The target is the flagellar basal body rod protein FlgB.

Target sequence: MASEFSKALDVTASGLKAQATRLRHLSENISNAETPGYRRKTVSFQAEVEQQTGVSKVKASRPELDSGELKRIYDPQHPMADETGHYDGSNVNLLIELADAREAQRSYEANLKIFEQTRAMSSSLLELLRR

Starting minibinder sequence: DPAEFNARAIRRLGERAVRRLRREVREGGIDPASAEVAIEIVRELFRLLERGQQPNLDPEEVDEILEQQDRSVERLLRAIREHGLEPVFRRVFE

Here is the predicted structure of the unmutated complex.
């Protein structure tokens, strides 16, 4: 049976994995900010209970598409322009998304360092506990 | 808040570990003085893990936190050795 300490390390890792998922979706949103019809991906964090251990962990949800209005862009020469000369852009606000991505990247790097230290602590404890 | 959720989960796991130590004292496995030291060490180990759940850490602040954690880990491992608590921690942590 996994020890309570080992289960706590798994909980720590779940937070880092959730942040990595958020970063992946932010990067996708930035890459598609000018893609016609693209909807911003959003995630929420949810509790997930591992059935065998009963341990609750954070998990990033599956991405949901933001239902906000797409930008209407006037460009009658655009291949997707409609009868009014407009086409649907994305609903990504690039400046907000870039700021969010920078903040998420900073947090991810900080938490990765702490996670690596936590793993080093676990290794030191296990070495001590050997005969 | 997902960081707070995980921090609470880690705290609950620490409480379970403490309850296991107290059960072993009741069943005659550990003398009371050693049990008090072991309980303190277990609580401190789990507090360190809780601190690793801070989601808004600035990378520039992290080096100070890591240095403090290194010193705390050294103190905790030294206390385990100095009080001969390795067998206790093997039972609880493995």
């Amino acid at each position: 049976m996994a020890s309570e300490f080992s289960k706590a390390l798994d909980v720590t890792a779940s937070g880092l994995k959730a942040q990595a998922t958020r970063l992946r979706h932010l990067s996708e949103n930035i890459s598609n900010a000018e893609t016609p019809g693209y909807r911003r991906k959003t995630v929420s964090f949810q509790a997930e209970v591992e059935q065998q251990t009963g341990v609750s962990k954070v998990k990033a949800s599956r991405p949901e598409l933001d239902s906000g209005e797409l930008k209407r862009i006037y460009d009658p020469q655009h291949p997707m322009a409609d009868e009014t000369g407009h086409y649907d852009g994305s609903n990504v606000n690039l400046l907000i998304e870039l700021a969010d991505a920078r903040e998420a990247q900073r947090s991810y790097e900080a938490n990765l360092k702490i996670f690596e230290q936590t793993r080093a602590m676990s290794s030191s404890l296990l070495e001590l506990l050997r005969r | 808040d997902p960081a707070e959720f995980n921090a609470r989960a880690i705290r609950r796991l620490g409480e379970r570990a403490v309850r296991r130590l107290r059960r072993e004292v009741r069943e005659g496995g550990i003398d009371p003085a050693s049990a008090e030291v072991a309980i303190e060490i277990v609580r401190e180990l789990f507090r360190l893990l809780e601190r690793g759940q801070q989601p808004n850490l600035d990378p520039e602040e992290v080096d100070e936190i890591l240095e403090q954690q290194d010193r705390s880990v050294e103190r905790l491992l030294r206390a385990i050795r100095e009080h001969g608590l390795e067998p206790v921690f093997r039972r609880v942590f493995e």

All structures and binding outcomes described here were computed, and none was measured.

The first variant was F5L+L49R. Binder Phe5, in helix 1, lay against target Ala47, Ser56, Lys57 and Val58, while Leu49, in helix 2, touched target Phe5, Thr118 and Met121. With both mutations introduced, the predicted complex was about as tight as before, so the starting sequence remained the working design. Leu5 met target Gln46, Ala47 and Val58, and Arg49 kept target Phe5 and Thr118. Arginine's long hydrocarbon stem may have stood in for leucine.

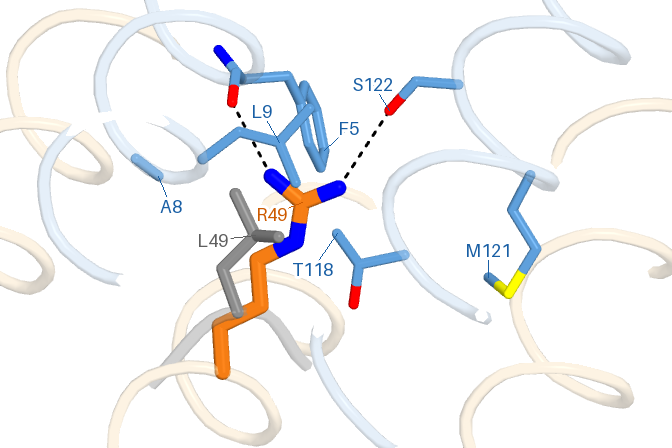
L49R near target Phe5, Thr118 and Met121, with the old side chain in gray, the new one in orange and target residues in blue. Here and below, any dashes link polar atoms that lie close in one sampled model; the text goes by what most predictions agree on, which may be fewer bonds.

L13M changed a helix 1 leucine that rested on target Glu4, Lys7 and Ala8. For this mutation, the model expected binding to fall, and it was dropped. Methionine reached target Val55, but both it and binder Arg16 stopped packing against Glu4. Branched leucine perhaps filled this spot better than a flexible, unbranched chain.

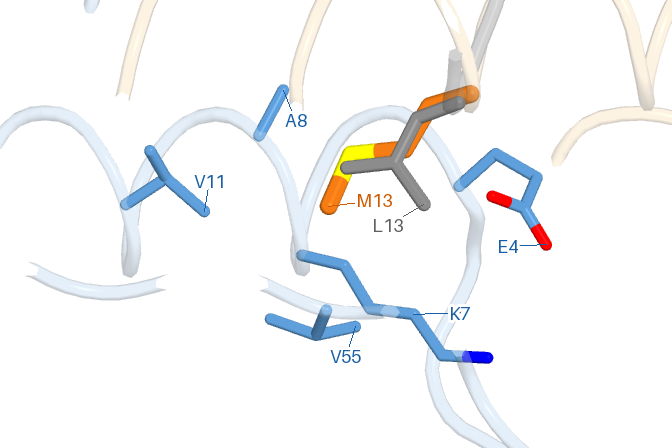
L13M beside target Glu4, Lys7, Ala8 and Val55.

N6Q lengthened a helix 1 side chain that hydrogen-bonded to target Ser14 and to the backbone of Val11 and Val58. By the prediction, it probably improved binding, and it entered the working design. Gln6 still lay against Val11 and Val58 but bonded to the backbone of target Gly15. Elsewhere, binder Arg20 gained a salt bridge to target Glu4, and binder Gln69 gained hydrogen bonds to target Gln117 and Thr118. The extra methylene may have let the binder settle differently, although binder Phe5 lost some packing.

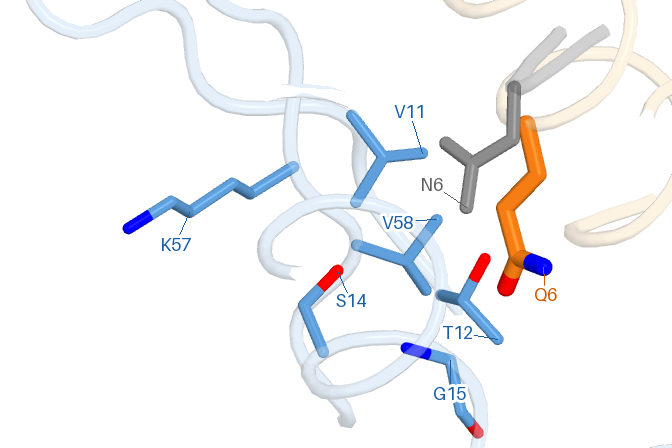
N6Q among target Val11, Ser14, Gly15 and Val58.

F46L+Q53E altered helix 2, where Phe46 pressed against target Glu4 and Phe5, and Gln53 grazed target Thr12. On this binder, the pair was predicted to give a far looser hold, and it was discarded. The variant could not be placed reliably on the target, leaving no contacts to interpret. Losing the aromatic ring, adding a negative charge, or both could have been responsible.

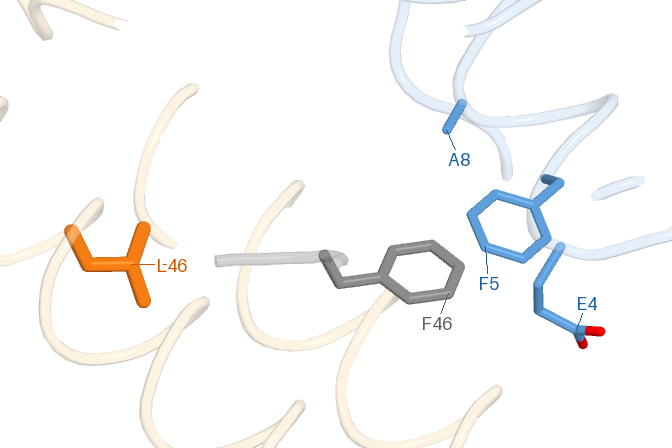
F46L, overlaid on the working design's pose, with target Glu4, Phe5 and Ala8.

In F5L+F89P, the outgoing phenylalanines touched target Ala47 from helix 1 and target Leu129 from helix 4. If the binder underwent both changes, its complex was expected to form far less readily, so neither was kept. Leu5 only brushed Ala47, Pro89 had no stable partner, and binder Arg90 lost its bond to the Leu129 backbone. Because F5L had been tolerated alongside L49R, suspicion fell on proline, which lacks the backbone NH that a helix uses for hydrogen bonding.

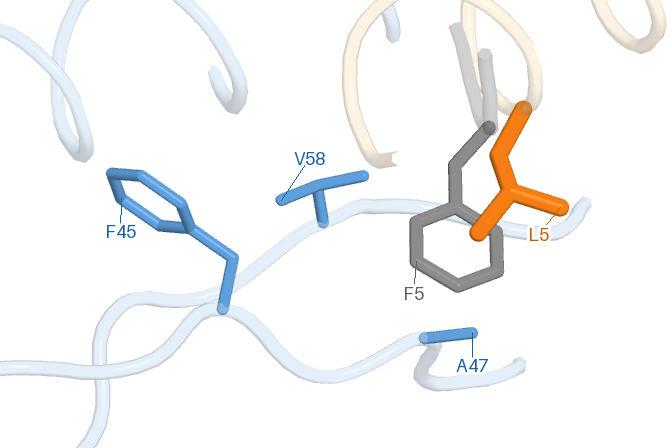
F5L near target Phe45, Ala47 and Val58.

L49Y replaced a helix 2 leucine that now rested on target Thr118. The model suggested that it might leave the binder about as potent as the working design, which stayed unchanged. Tyr49 spread over target Ala8, Thr12, Ile114 and Thr118 and hydrogen-bonded to Thr12. The site apparently had room for a ring, but the added contacts brought no clear advantage.

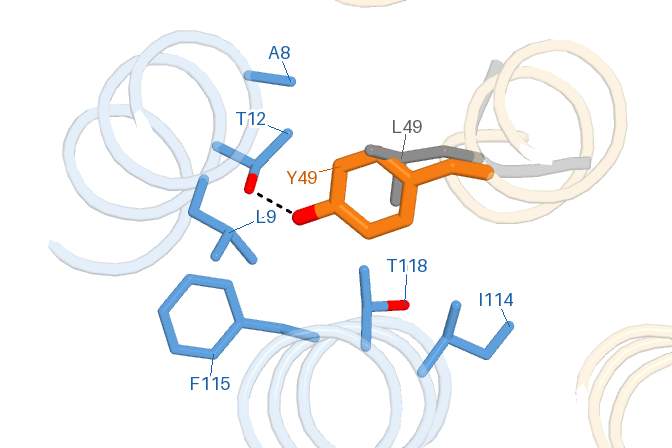
L49Y among target Ala8, Thr12, Ile114 and Thr118.

P2V+R16N changed helix 1. Pro2 sat on target Phe45 and Val58, while Arg16 formed a salt bridge with target Glu4 near the like charge of target Lys7. When the pair was introduced, the modelled complex was essentially no different in strength, and it was not adopted. Val2 kept proline's partners, and Asn16 still touched Glu4. Relief from repulsion may have offset the lost salt bridge.

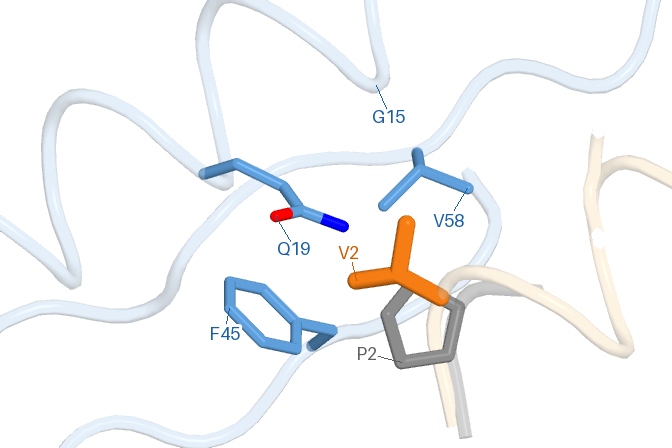
P2V beside target Gln19, Phe45 and Val58.

I10A+Q69R removed a helix 1 isoleucine touching target Val11 and a helix 3 glutamine that bonded to target Gln117 and Thr118 and lay against Met121. For this pair, the model expected binding to fall, and the working design stood. Arg69 retained both hydrogen-bond partners but left Met121, and Ala10 made no lasting contact. Lost nonpolar packing at either site could explain the decline.

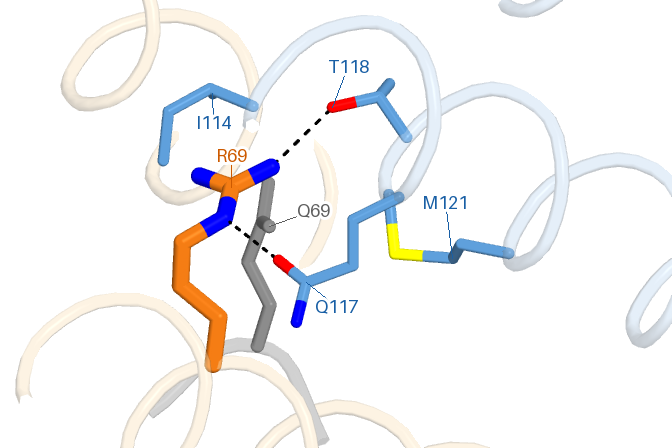
Q69R near target Gln117, Thr118 and Met121.

L13Q+P55A replaced the leucine over target Glu4, Lys7 and Ala8 and a loop proline that skimmed target Ser107. According to the model, it probably impaired binding, and it was set aside. Gln13 kept only Lys7, while Ala55 still skimmed Ser107. Together with L13M, this suggested a preference for leucine at position 13, though a more flexible loop may also have mattered.

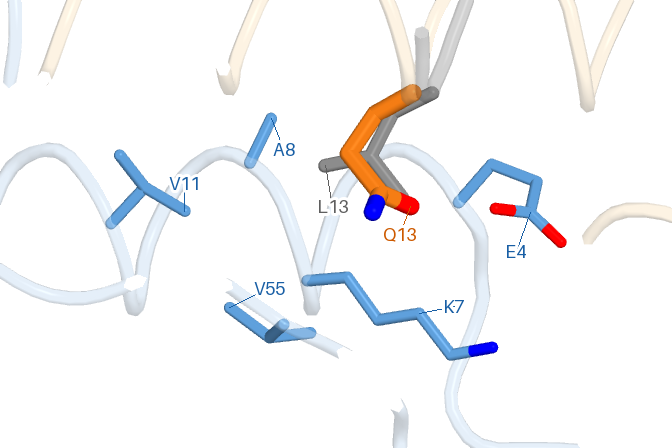
L13Q beside target Glu4, Lys7 and Ala8.

L45V+I80V shortened Leu45, which touched target Phe5 and Met121 from helix 2, and Ile80, which touched target Leu128 from helix 3. As for binding, this variant was predicted to behave much like the working design, and it was not carried forward. Both valines kept those partners, so a smaller hydrophobic group seemed sufficient.

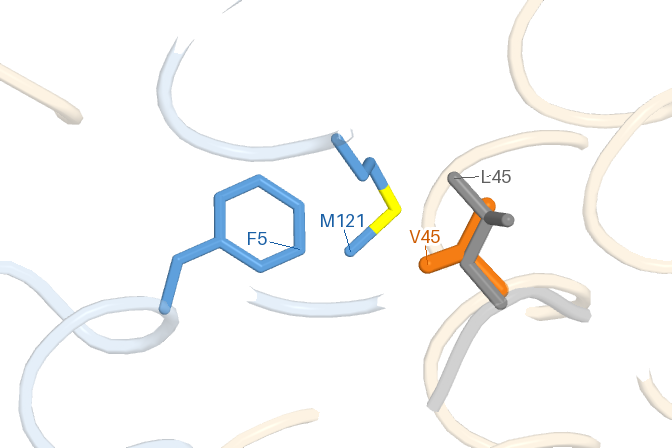
L45V with target Phe5 and Met121.

V92T put a hydroxyl on a helix 4 residue in slight contact with target Ser3. With this change, the complex was expected to form about as readily, and valine stayed. Thr92 lay against target Met1 and made a hydrogen bond between their backbones. Chain ends are often mobile, which may be why this added little.

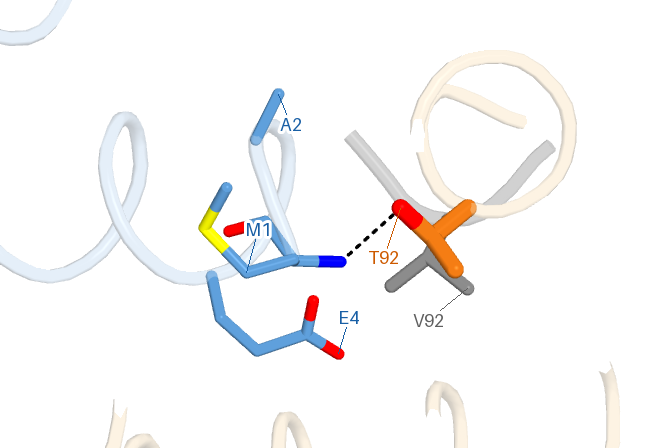
V92T near target Met1, Ala2 and Glu4.

P2L+Q69Y replaced the proline on target Phe45 and Val58 and the glutamine facing target Gln117, Thr118 and Met121. The prediction was that it might render the binder more potent, and it became the working design. Leu2 added target Gln19 to proline's partners. Tyr69 lay across Thr118 and Met121 and hydrogen-bonded to target Ser122, while binder Asp63 gained a salt bridge to target Lys113. Leucine offers reach and aromatic rings pack well against methionine, so either mutation could have contributed.

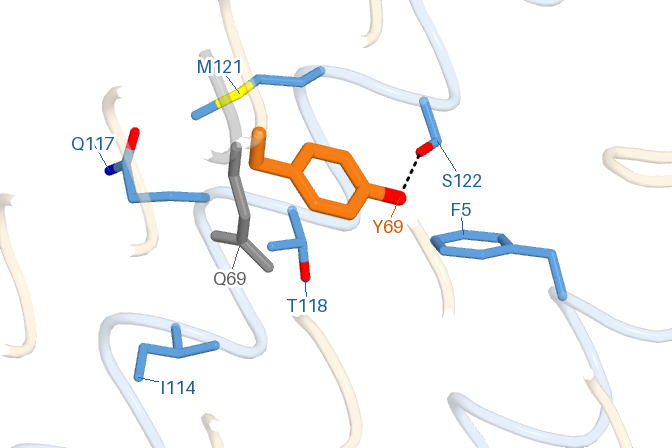
Q69Y among target Gln117, Thr118, Met121 and Ser122.

F89I changed the helix 4 phenylalanine, by now only grazing target Leu129. When isoleucine was introduced, the computed complex was about as tight, and the mutation was not kept. Ile89 had no persistent target contact. The ring thus appeared dispensable, supporting the idea that proline had earlier disturbed the helix.

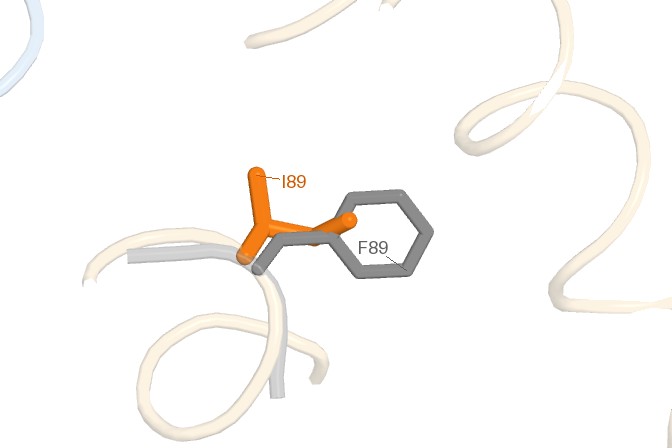
F89I, with no target residue near enough to be drawn.

E94Y altered the binder's C-terminal residue, whose backbone bonded to target Ser3. Here the model expected binding to fall, and glutamate was retained. Tyr94 touched target Leu126, Leu129 and Arg130 and bonded to the Leu126 backbone. Its Ser3 bond disappeared, as did the backbone bonds from binder Val92 to target Ser3 and Phe5. The ring may have drawn the tail into a less favorable position.

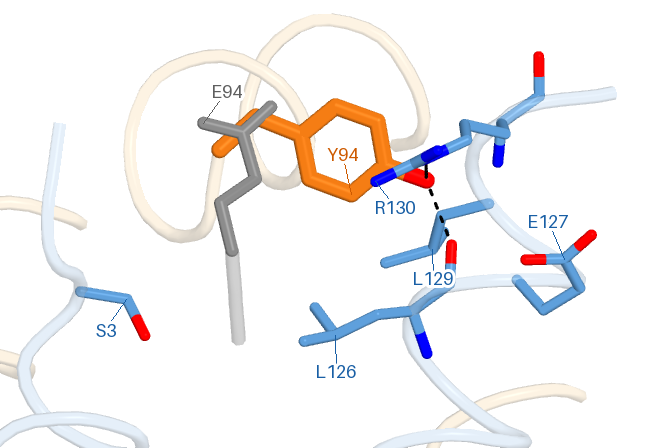
E94Y near target Ser3, Leu126, Leu129 and Arg130.

I65W enlarged a helix 3 residue that lightly touched target Ile114. As modelled, it probably impaired binding, and it was rejected. Trp65 settled on Ile114, but binder Val62 and Leu66 both lost that partner, and Leu66 also left target Met121. The bulky indole seemingly displaced its neighbors.

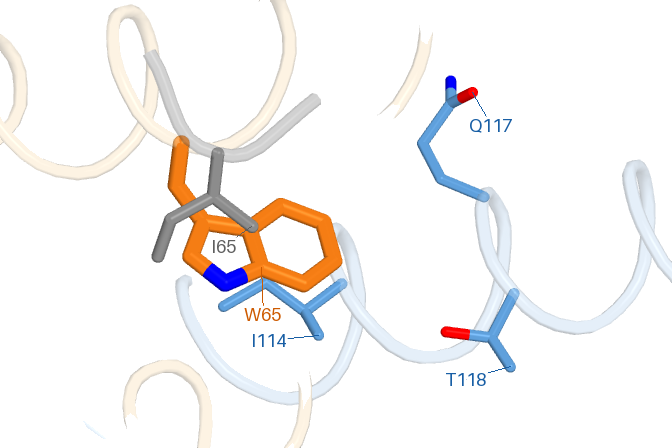
I65W beside target Ile114, Gln117 and Thr118.

N56Q+L66R changed a loop asparagine at the edge of target Glu103 and Ser107, and a helix 3 leucine nestled among target Lys113, Ile114, Gln117 and Met121. On this binder, the pair gave far looser predicted binding and was dropped. Gln56 touched Glu103, while Arg66 traded leucine's packing for a hydrogen bond to Gln117, and binder Asp63 lost its salt bridge. The likelier cause was a positive charge in a largely nonpolar site beside Lys113, though L66R was not tried alone.

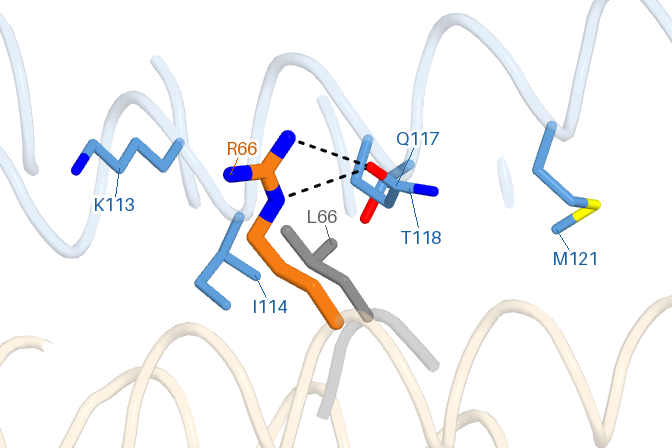
L66R among target Lys113, Ile114, Gln117 and Met121.

R16N+V92H replaced the arginine near target Lys7 and the valine whose backbone bonded to target Ser3 and Phe5. If the binder took both mutations, its complex was expected to form about as readily, and the working design stood. Asn16 touched target Glu4, while His92 only brushed Ser3 and Phe5. Either reduced repulsion balanced the lost bonds, or perhaps neither mattered much.

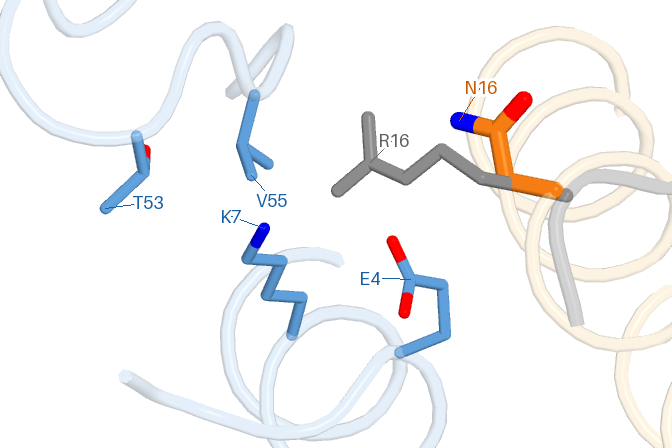
R16N near target Glu4 and Lys7.

Q53K placed a positive charge where the helix 2 glutamine now hydrogen-bonded to target Thr12. The model indicated that it might render the binder far less potent, and it was discarded. Lys53 made only glancing contact with target Thr12 and Asn111, and binder Ile10 and Val92 also lost contacts. Since the variant containing Q53E had also fared very poorly, this site probably suited a neutral amide better than either charge.

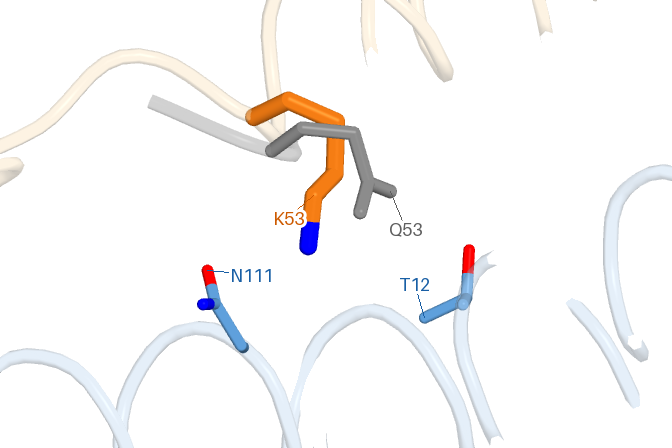
Q53K with target Thr12 and Asn111.

L2V shortened the helix 1 leucine lying on target Gln19, Phe45 and Val58. When valine was introduced, the predicted complex was weaker, so leucine stayed. Val2 kept Phe45 and Val58 but fell short of Gln19, as proline had. This suggested that leucine's reach supplied at least part of the gain from P2L+Q69Y.

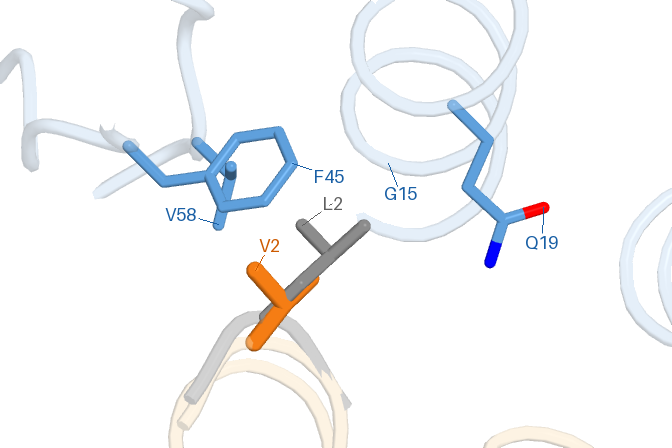
L2V beside target Gln19, Phe45 and Val58.

The best design overall carried P2L+N6Q+Q69Y. It was predicted to bind far better than the starting sequence, with a confidently modelled interface.

Its sequence: DLAEFQARAIRRLGERAVRRLRREVREGGIDPASAEVAIEIVRELFRLLERGQQPNLDPEEVDEILEQYDRSVERLLRAIREHGLEPVFRRVFE

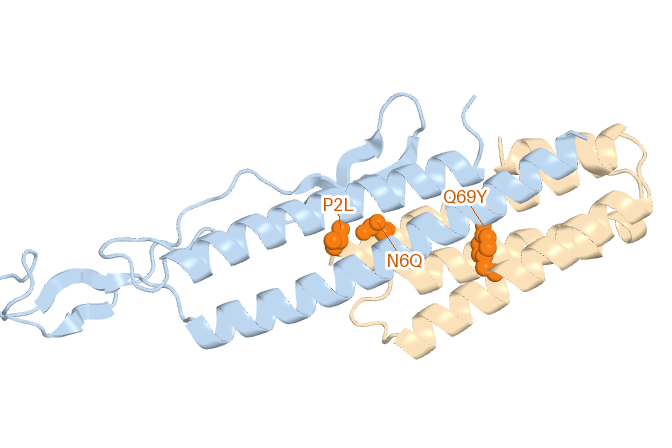
The whole complex, with the target in pale blue, the binder in pale orange and the side chains from P2L+N6Q+Q69Y as orange spheres.

Against FlgB, the predictions favored broad nonpolar packing supported by neutral hydrogen-bonding side chains. In binder helix 1, that meant Leu2 reaching target Gln19, Phe45 and Val58, Gln6 beside target Val11, and Leu13 on target Lys7 and Ala8. In helix 2, it meant uncharged Gln53 bonding to target Thr12. Paired mutations gave less direct support to binder Phe46 on target Glu4 and Phe5, Ile10 on target Val11, Leu66 against target Ile114 and Met121, and Tyr69 spanning target Thr118, Met121 and Ser122. Binder positions 16, 45, 49, 80 and 92 tolerated the replacements tried.

The predictions disfavored variants with a charge at binder position 53, arginine at 66, proline at 89, or methionine or glutamine at 13. They also disfavored large rings at 65 and 94, where new contacts came at the expense of existing ones.